# A nanobody against the helix and strand face of RelE/StbE

One face of the mRNA interferase RelE/StbE from Hyphomicrobiales sets an N-terminal strand beside helices bearing both greasy and charged side chains. A partner must bury the former and satisfy the latter, all without crowding the backbone.

Target sequence: MKTVTYTSAALADLAKHRNRAAKIMDKVERYAADGLGNVKQLTGSPAKRLRVGDFRVIFEETATTITVSRIAPRGGIYD

Starting nanobody, numbered sequentially along its chain: QVQLVESGGGLVQAGGSLKVSCAASGRTLSLLYMAWFRQAPGKEREFVSGISRSGRTNYADSVKGRFTISRDNTKNTVSLQMDSLKPEDTAVYYCAAATTISSRYPLVGHYDYWGQGTQVTVSS

Here is the predicted structure of the unmutated complex.
């Protein structure tokens, strides 16, 4: 399982969406464990996005780590 | 920062049940994983059970099927329901919290915050 960390910005984003936070975090943990999820690399960026319902989880990934930087609703620049 | 306070320890007869609870205060949103460890006299502190904010759980083999961990993110509490208690479960039970999720969750060094502990004594 890759180590998962959330930035201050990502935690603030989760606080805005408390009713979805557990599901979003569960999907990030699933991806960290087995690589499963709706993931694409963002154009012109090392960052990737994981789709969780109407939300996009923005993260960077190494061989051993996942760092979540933002969580945003769909229809924004991370679609 | 974060403070963790355990409660609910006590004396119980073998075969009985006890629930211990841990209240977290401060910057609790960053507590991605919370766990119970225990330490008997003369032994190393050992992992008992843990739970992520998403509700994923882990158990030491010695307690599987007897202990149930739960977490209330609204109240910032983690509880451990201990059933079918044995004298071997006698220990100080410590609440711990980490700001990351990793496979290192059984290791004491994974945790950033610790409570003071609550004594659980199981008599025969």
């Amino acid at each position: 399982m890759k180590t998962v960390t959330y930035t201050s910005a990502a935690l603030a984003d989760l606080a805005k969406h408390r009713n979805r936070a557990a599901k979003i975090m569960d999907k990030v943990e699933r991806y960290a464990a087995d690589g499963l999820g709706n993931v694409k690399q963002l154009t012109g960026s090392p960052a990737k996005r994981l789709r969780v319902g109407d939300f996009r989880v923005i993260f960077e990934e190494t061989a051993t780590t996942i760092t979540v930087s933002r969580i945003a609703p769909r229809g924004g620049i991370y679609d | 920062q974060v403070q963790l306070v355990e409660s609910g320890g006590g004396l119980v007869q073998a075969g009985g049940s006890l629930k211990v609870s841990c209240a977290a205060s401060g910057r609790t949103l960053s507590l991605l994983y919370m766990a119970w460890f225990r330490q008997a006299p003369g032994k190393e502190r050992e992992f008992v059970s843990g739970i992520s904010r998403s509700g994923r759980t882990n158990y030491a083999d010695s307690v599987k099927g007897r202990f149930t961990i739960s977490r209330d993110n609204t109240k910032n509490t983690v509880s451990l329901q201990m059933d079918s208690l044995k004298p071997e479960d006698t220990a100080v039970y410590y609440c711990a919290a980490a700001t990351t999720i990793s496979s290192r969750y059984p290791l004491v060094g994974h945790y950033d915050y610790w409570g003071q502990g609550t004594q659980v004594t199981v008599s025969s």

Initially, the binder's CDR1 rested on target Y6 and L11, while CDR2 met the helix carrying M25, D26 and E29. In CDR3, binder I101 made a backbone hydrogen bond with target V4.

All structures and binding outcomes here were computed, not measured. Every mutation was made in the binder, starting from the best design so far, the incumbent, and was kept only if the mutant surpassed it.

## L29A/S54E/R56G/S103Y

L29A/S54E/R56G/S103Y underperformed badly in silico, and no reliable pose emerged. Binder R56 had formed salt bridges with target D26 and E29, and S54 had hydrogen-bonded to E29. Removing the cation while adding a carboxylate probably clashed with this acidic patch, though no mutation was isolated.

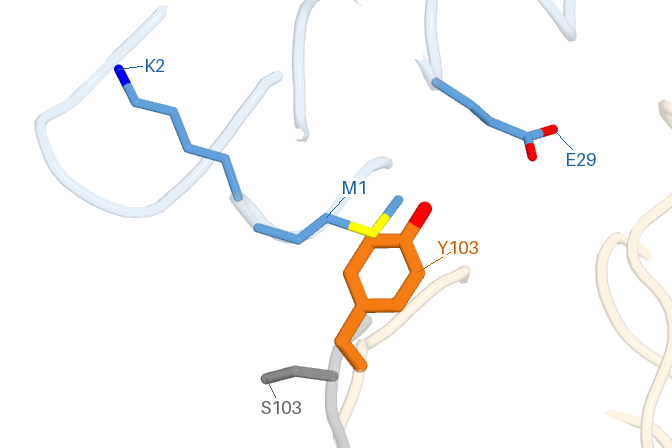
S103Y overlaid on the incumbent's pose near target M1, K2 and E29, with the old side chain gray, the new one orange and target residues blue. Each close-up shows one of several predicted models, with close polar atoms joined by dashes; a bond that most other predictions lack is treated as absent in the text.

## S30R/T100P/I101L/S103G

Computed binding fell sharply with S30R/T100P/I101L/S103G, leaving the pose uncertain. Binder T100 had lain against target T3, just ahead of the backbone hydrogen bond to target V4. Proline restricts the backbone and may have distorted that pairing.

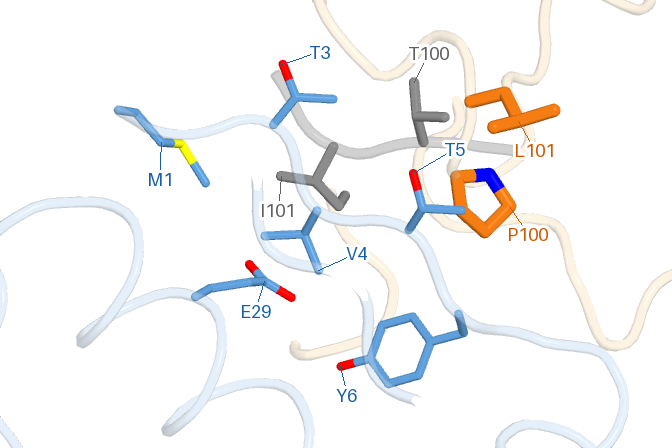
I101L and T100P overlaid on the incumbent's pose beside target T3, V4, T5 and E29.

## S54T/S102D

S54T/S102D was predicted to be severely damaging, and its placement was unresolved. Binder S54 had nestled among target A22, M25 and D26, where even an added methyl might not fit. Alternatively, aspartate may have been a poor replacement for S102 against neutral target T3.

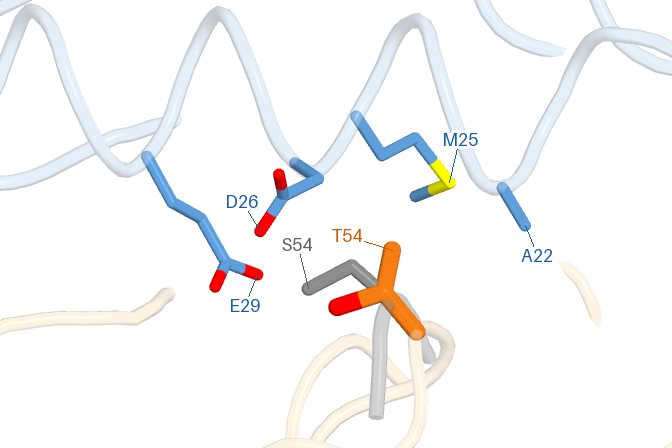
S54T beside target A22, M25, D26 and E29.

## L29D/L32P/R53K/L107R

Predicted affinity was far lower for L29D/L32P/R53K/L107R, which found no convincing pose. Binder L29, L32 and R53 had covered target L11, Y6 and M25, respectively, while L107 made no lasting contact. Several nonpolar contacts were thus at risk together, and proline could also have reshaped CDR1.

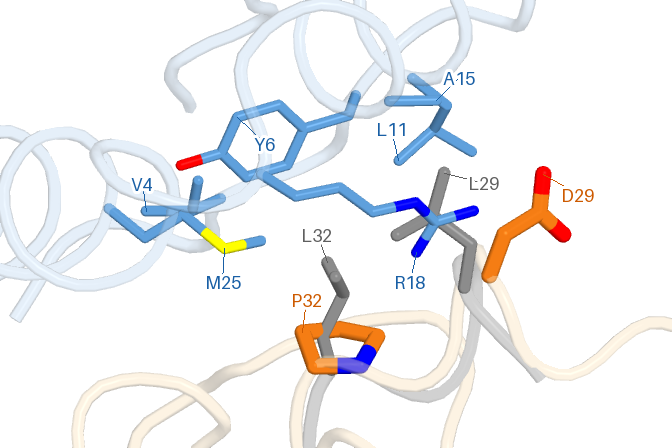
L32P and L29D overlaid on the incumbent's pose near target Y6, L11 and R18.

## R56K/T100N

R56K/T100N underperformed in silico. Lysine kept the charge but only grazed target D26, E29 and R30, losing arginine's salt bridges. This suggested that the broad guanidinium group mattered beyond its charge. However, binder S102 also lost its contact with target T3, which N100 still touched, so the cost may have been shared.

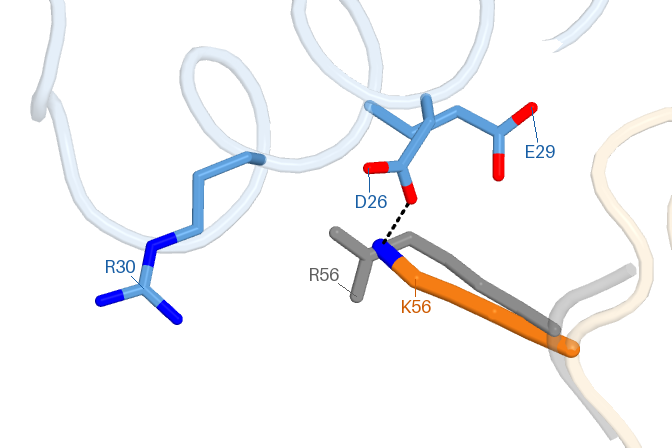
R56K beside target D26, E29 and R30.

## L29F

L29F was predicted to destabilize the complex greatly, and the binder could not be placed with confidence. The leucine had rested against target L11. Phenylalanine is also hydrophobic, so its larger, rigid ring was the likely difficulty.

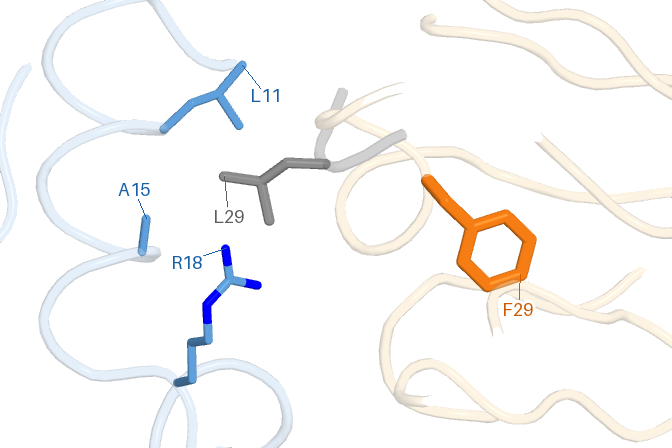
L29F overlaid on the incumbent's pose near target L11, A15 and R18.

## R53S/S102E

With R53S/S102E, computed binding dropped steeply and no pose was dependable. Binder R53 had leaned on target M25, a contact that serine is probably too short to reproduce. Glutamate meanwhile brought extra length and charge to the position facing target T3.

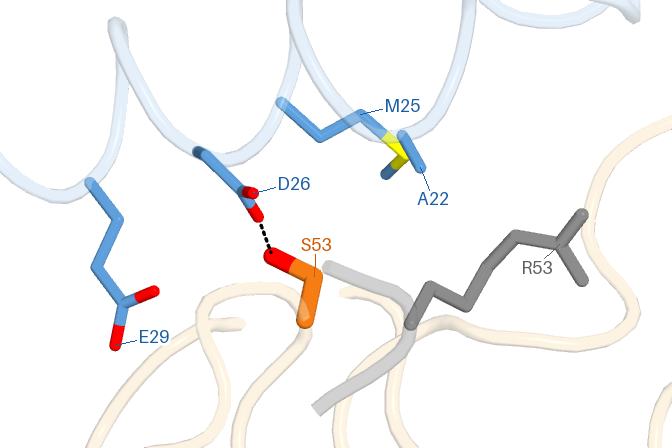
R53S near target A22, M25, D26 and E29.

## R53K/I101R

R53K/I101R fared far worse than the incumbent in silico and gave no trustworthy pose. Binder I101 had contacted target M1 and E29. Arginine might in principle pair with E29, but fitting its long, charged side chain beside the strand may have been costly. Lysine's effect near target M25 could not be separated.

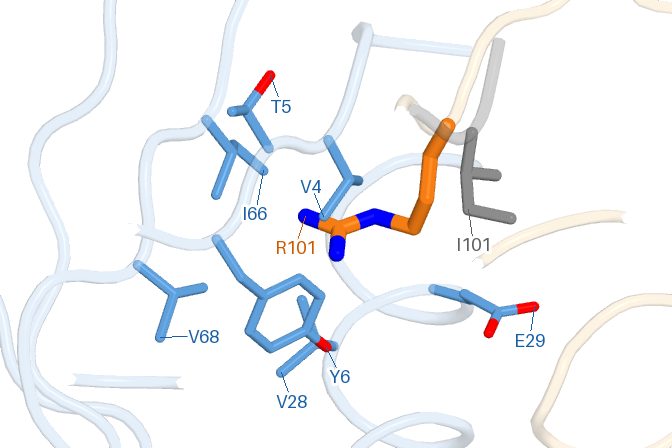
I101R overlaid on the incumbent's pose among target V4, Y6, V28, E29, I66 and V68.

## T100I/S102G

Predicted affinity was lower for T100I/S102G. Both original binder residues had sat firmly against target T3. Afterwards, I100 only brushed T3, V4 and T5, and G102 kept just a faint contact with T3. Either isoleucine's bulk or the loss of serine's side chain could have loosened the fit.

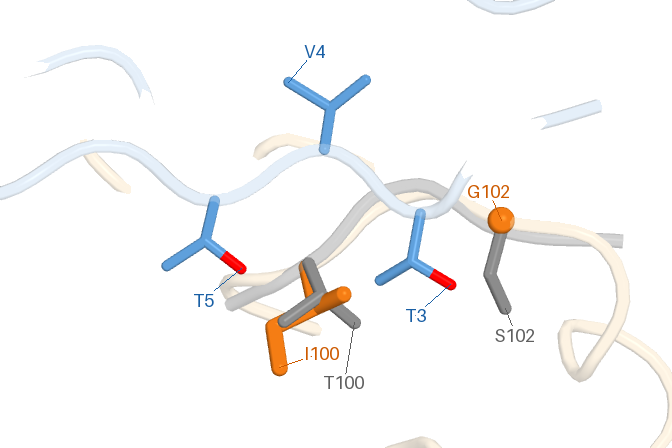
T100I and S102G beside target T3, V4 and T5.

## S30N/S54F

S30N/S54F was predicted to be highly damaging, with no well-defined pose. Binder S30 had only skimmed target L11, whereas S54 lay close against the helix. Phenylalanine, much larger and unable to hydrogen-bond to target E29, was the likelier cause.

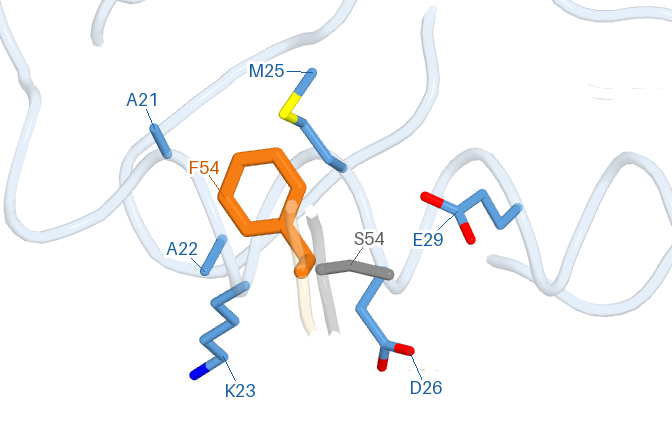
S54F overlaid on the incumbent's pose near target A22, M25, D26 and E29.

## T100A

T100A outperformed the starting design in silico and became the incumbent. Threonine's close contact with target T3 gave way to light touches on T3, V4 and T5, so added contact did not explain the gain. A smaller side chain may have let CDR3 settle against the strand.

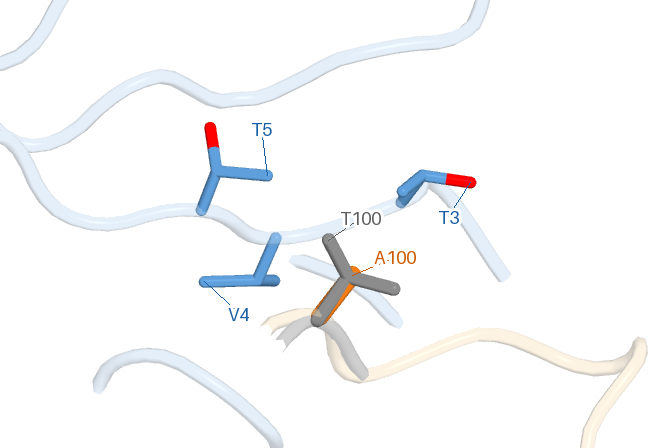
T100A beside target T3, V4 and T5.

## S54R/S102Y

Computed binding went far down with S54R/S102Y, and the pose became indeterminate. Arginine offered the right charge for target D26 and E29, but probably needed more room than binder S54 had occupied. Tyrosine also added bulk facing target T3.

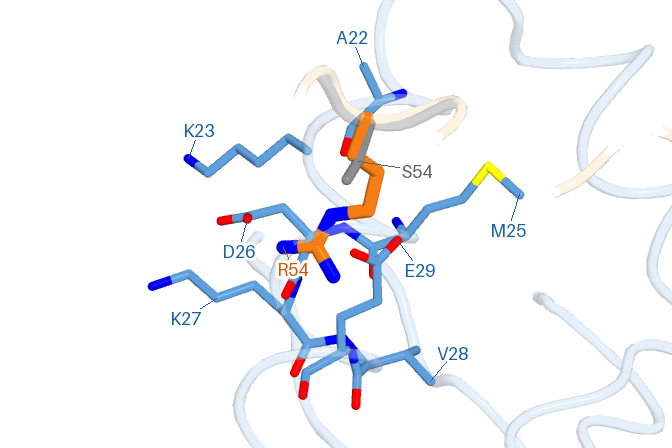
S54R overlaid on the incumbent's pose near target M25, D26 and E29.

## L29D/S30N/I101L/S103G

L29D/S30N/I101L/S103G was predicted to stabilize the complex, and all four mutations were carried forward. Binder L101 kept the backbone hydrogen bond to target V4 and the contact with E29, but now pressed against V4 instead of M1. This may have improved the nonpolar fit at the strand. Binder D29 and N30 lay only loosely near target L11, as did G103 near M1.

None could be credited individually. Each had appeared earlier in a mutant that fared very poorly in silico, alongside different mutations and without T100A.

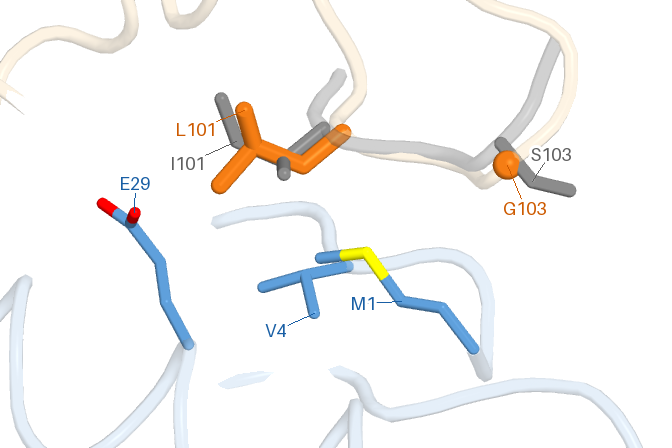
I101L and S103G beside target M1, V4 and E29.

## S54W

S54W was predicted to be strongly destabilizing. Tryptophan lay against target A22 and M25, but serine's hydrogen bond to E29 was gone. Binder S52 also lost its hydrogen bond to target E29, R53 its contact with M25, and R56 its packing against E29. The ring apparently displaced its CDR2 neighbors, supporting a need for a small residue here.

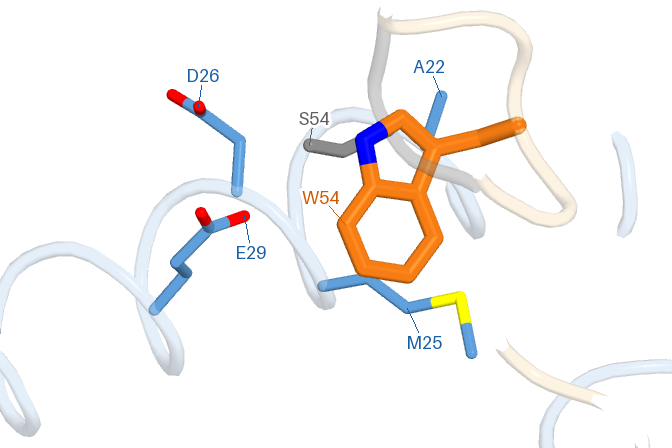
S54W beside target A22, M25, D26 and E29.

## R27F/N30Q

Computed binding went up with R27F/N30Q, which became the incumbent. Binder R27 had hydrogen-bonded to target S8, whereas F27 covered target L11, the side chain once contacted by L29. Binder Q30 stayed peripheral.

Binder D29 now formed a salt bridge with target R18, although R53 also approached that like charge. Nonpolar burial and the new ion pair plausibly outweighed the repulsion, but the two mutations were not tested separately.

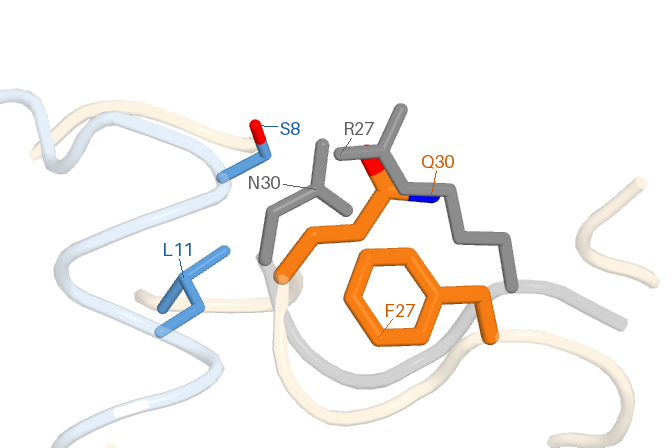
R27F and N30Q near target S8 and L11.

## S52R/S102Y

S52R/S102Y underperformed the incumbent in silico. Binder R52 replaced serine's hydrogen bond to target E29 with a salt bridge and, along with L101, gained contact with target M1. Binder Y102 still met target T3. Yet R56 lost its salt bridge and packing with E29, suggesting that the arginines competed for one carboxylate. Tyrosine's share of the cost was unknown.

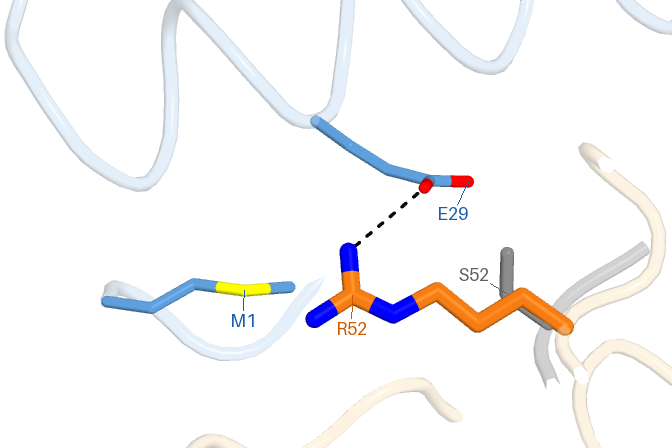
S52R beside target M1 and E29.

## The final design

The best design was the R27F/N30Q mutant, which differed from the start by R27F/L29D/S30Q/T100A/I101L/S103G. Its predicted affinity was far higher than the starting nanobody's, and its interface was modelled with confidence.

Final sequence: QVQLVESGGGLVQAGGSLKVSCAASGFTDQLLYMAWFRQAPGKEREFVSGISRSGRTNYADSVKGRFTISRDNTKNTVSLQMDSLKPEDTAVYYCAAATALSGRYPLVGHYDYWGQGTQVTVSS

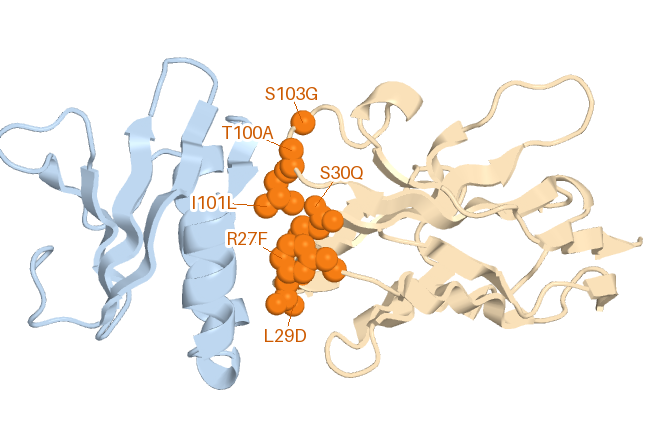
The final complex, with the target pale blue, the binder pale orange and side chains that differ from the start as orange spheres.

## What the target asked of a binder

At target D26 and E29, the predictions favored small hydroxyl side chains at binder positions 52 and 54, with arginine at 56 supplying the salt bridges. Binder R53 remained against target M25.

Along the strand, they favored alanine at binder position 100 and an aliphatic residue at 101, whose backbone bonded to target V4. Serine stayed at 102 against target T3, though its replacements were never tested alone. In CDR1, the preferred combination put F27 on target L11, L32 on target Y6, and D29 opposite target R18.

The predictions argued most directly against large aromatic rings at binder positions 29 and 54. Evidence from combined mutations also counselled against proline at 32 or 100, replacing R53 or R56, and placing arginine at 52 or 101.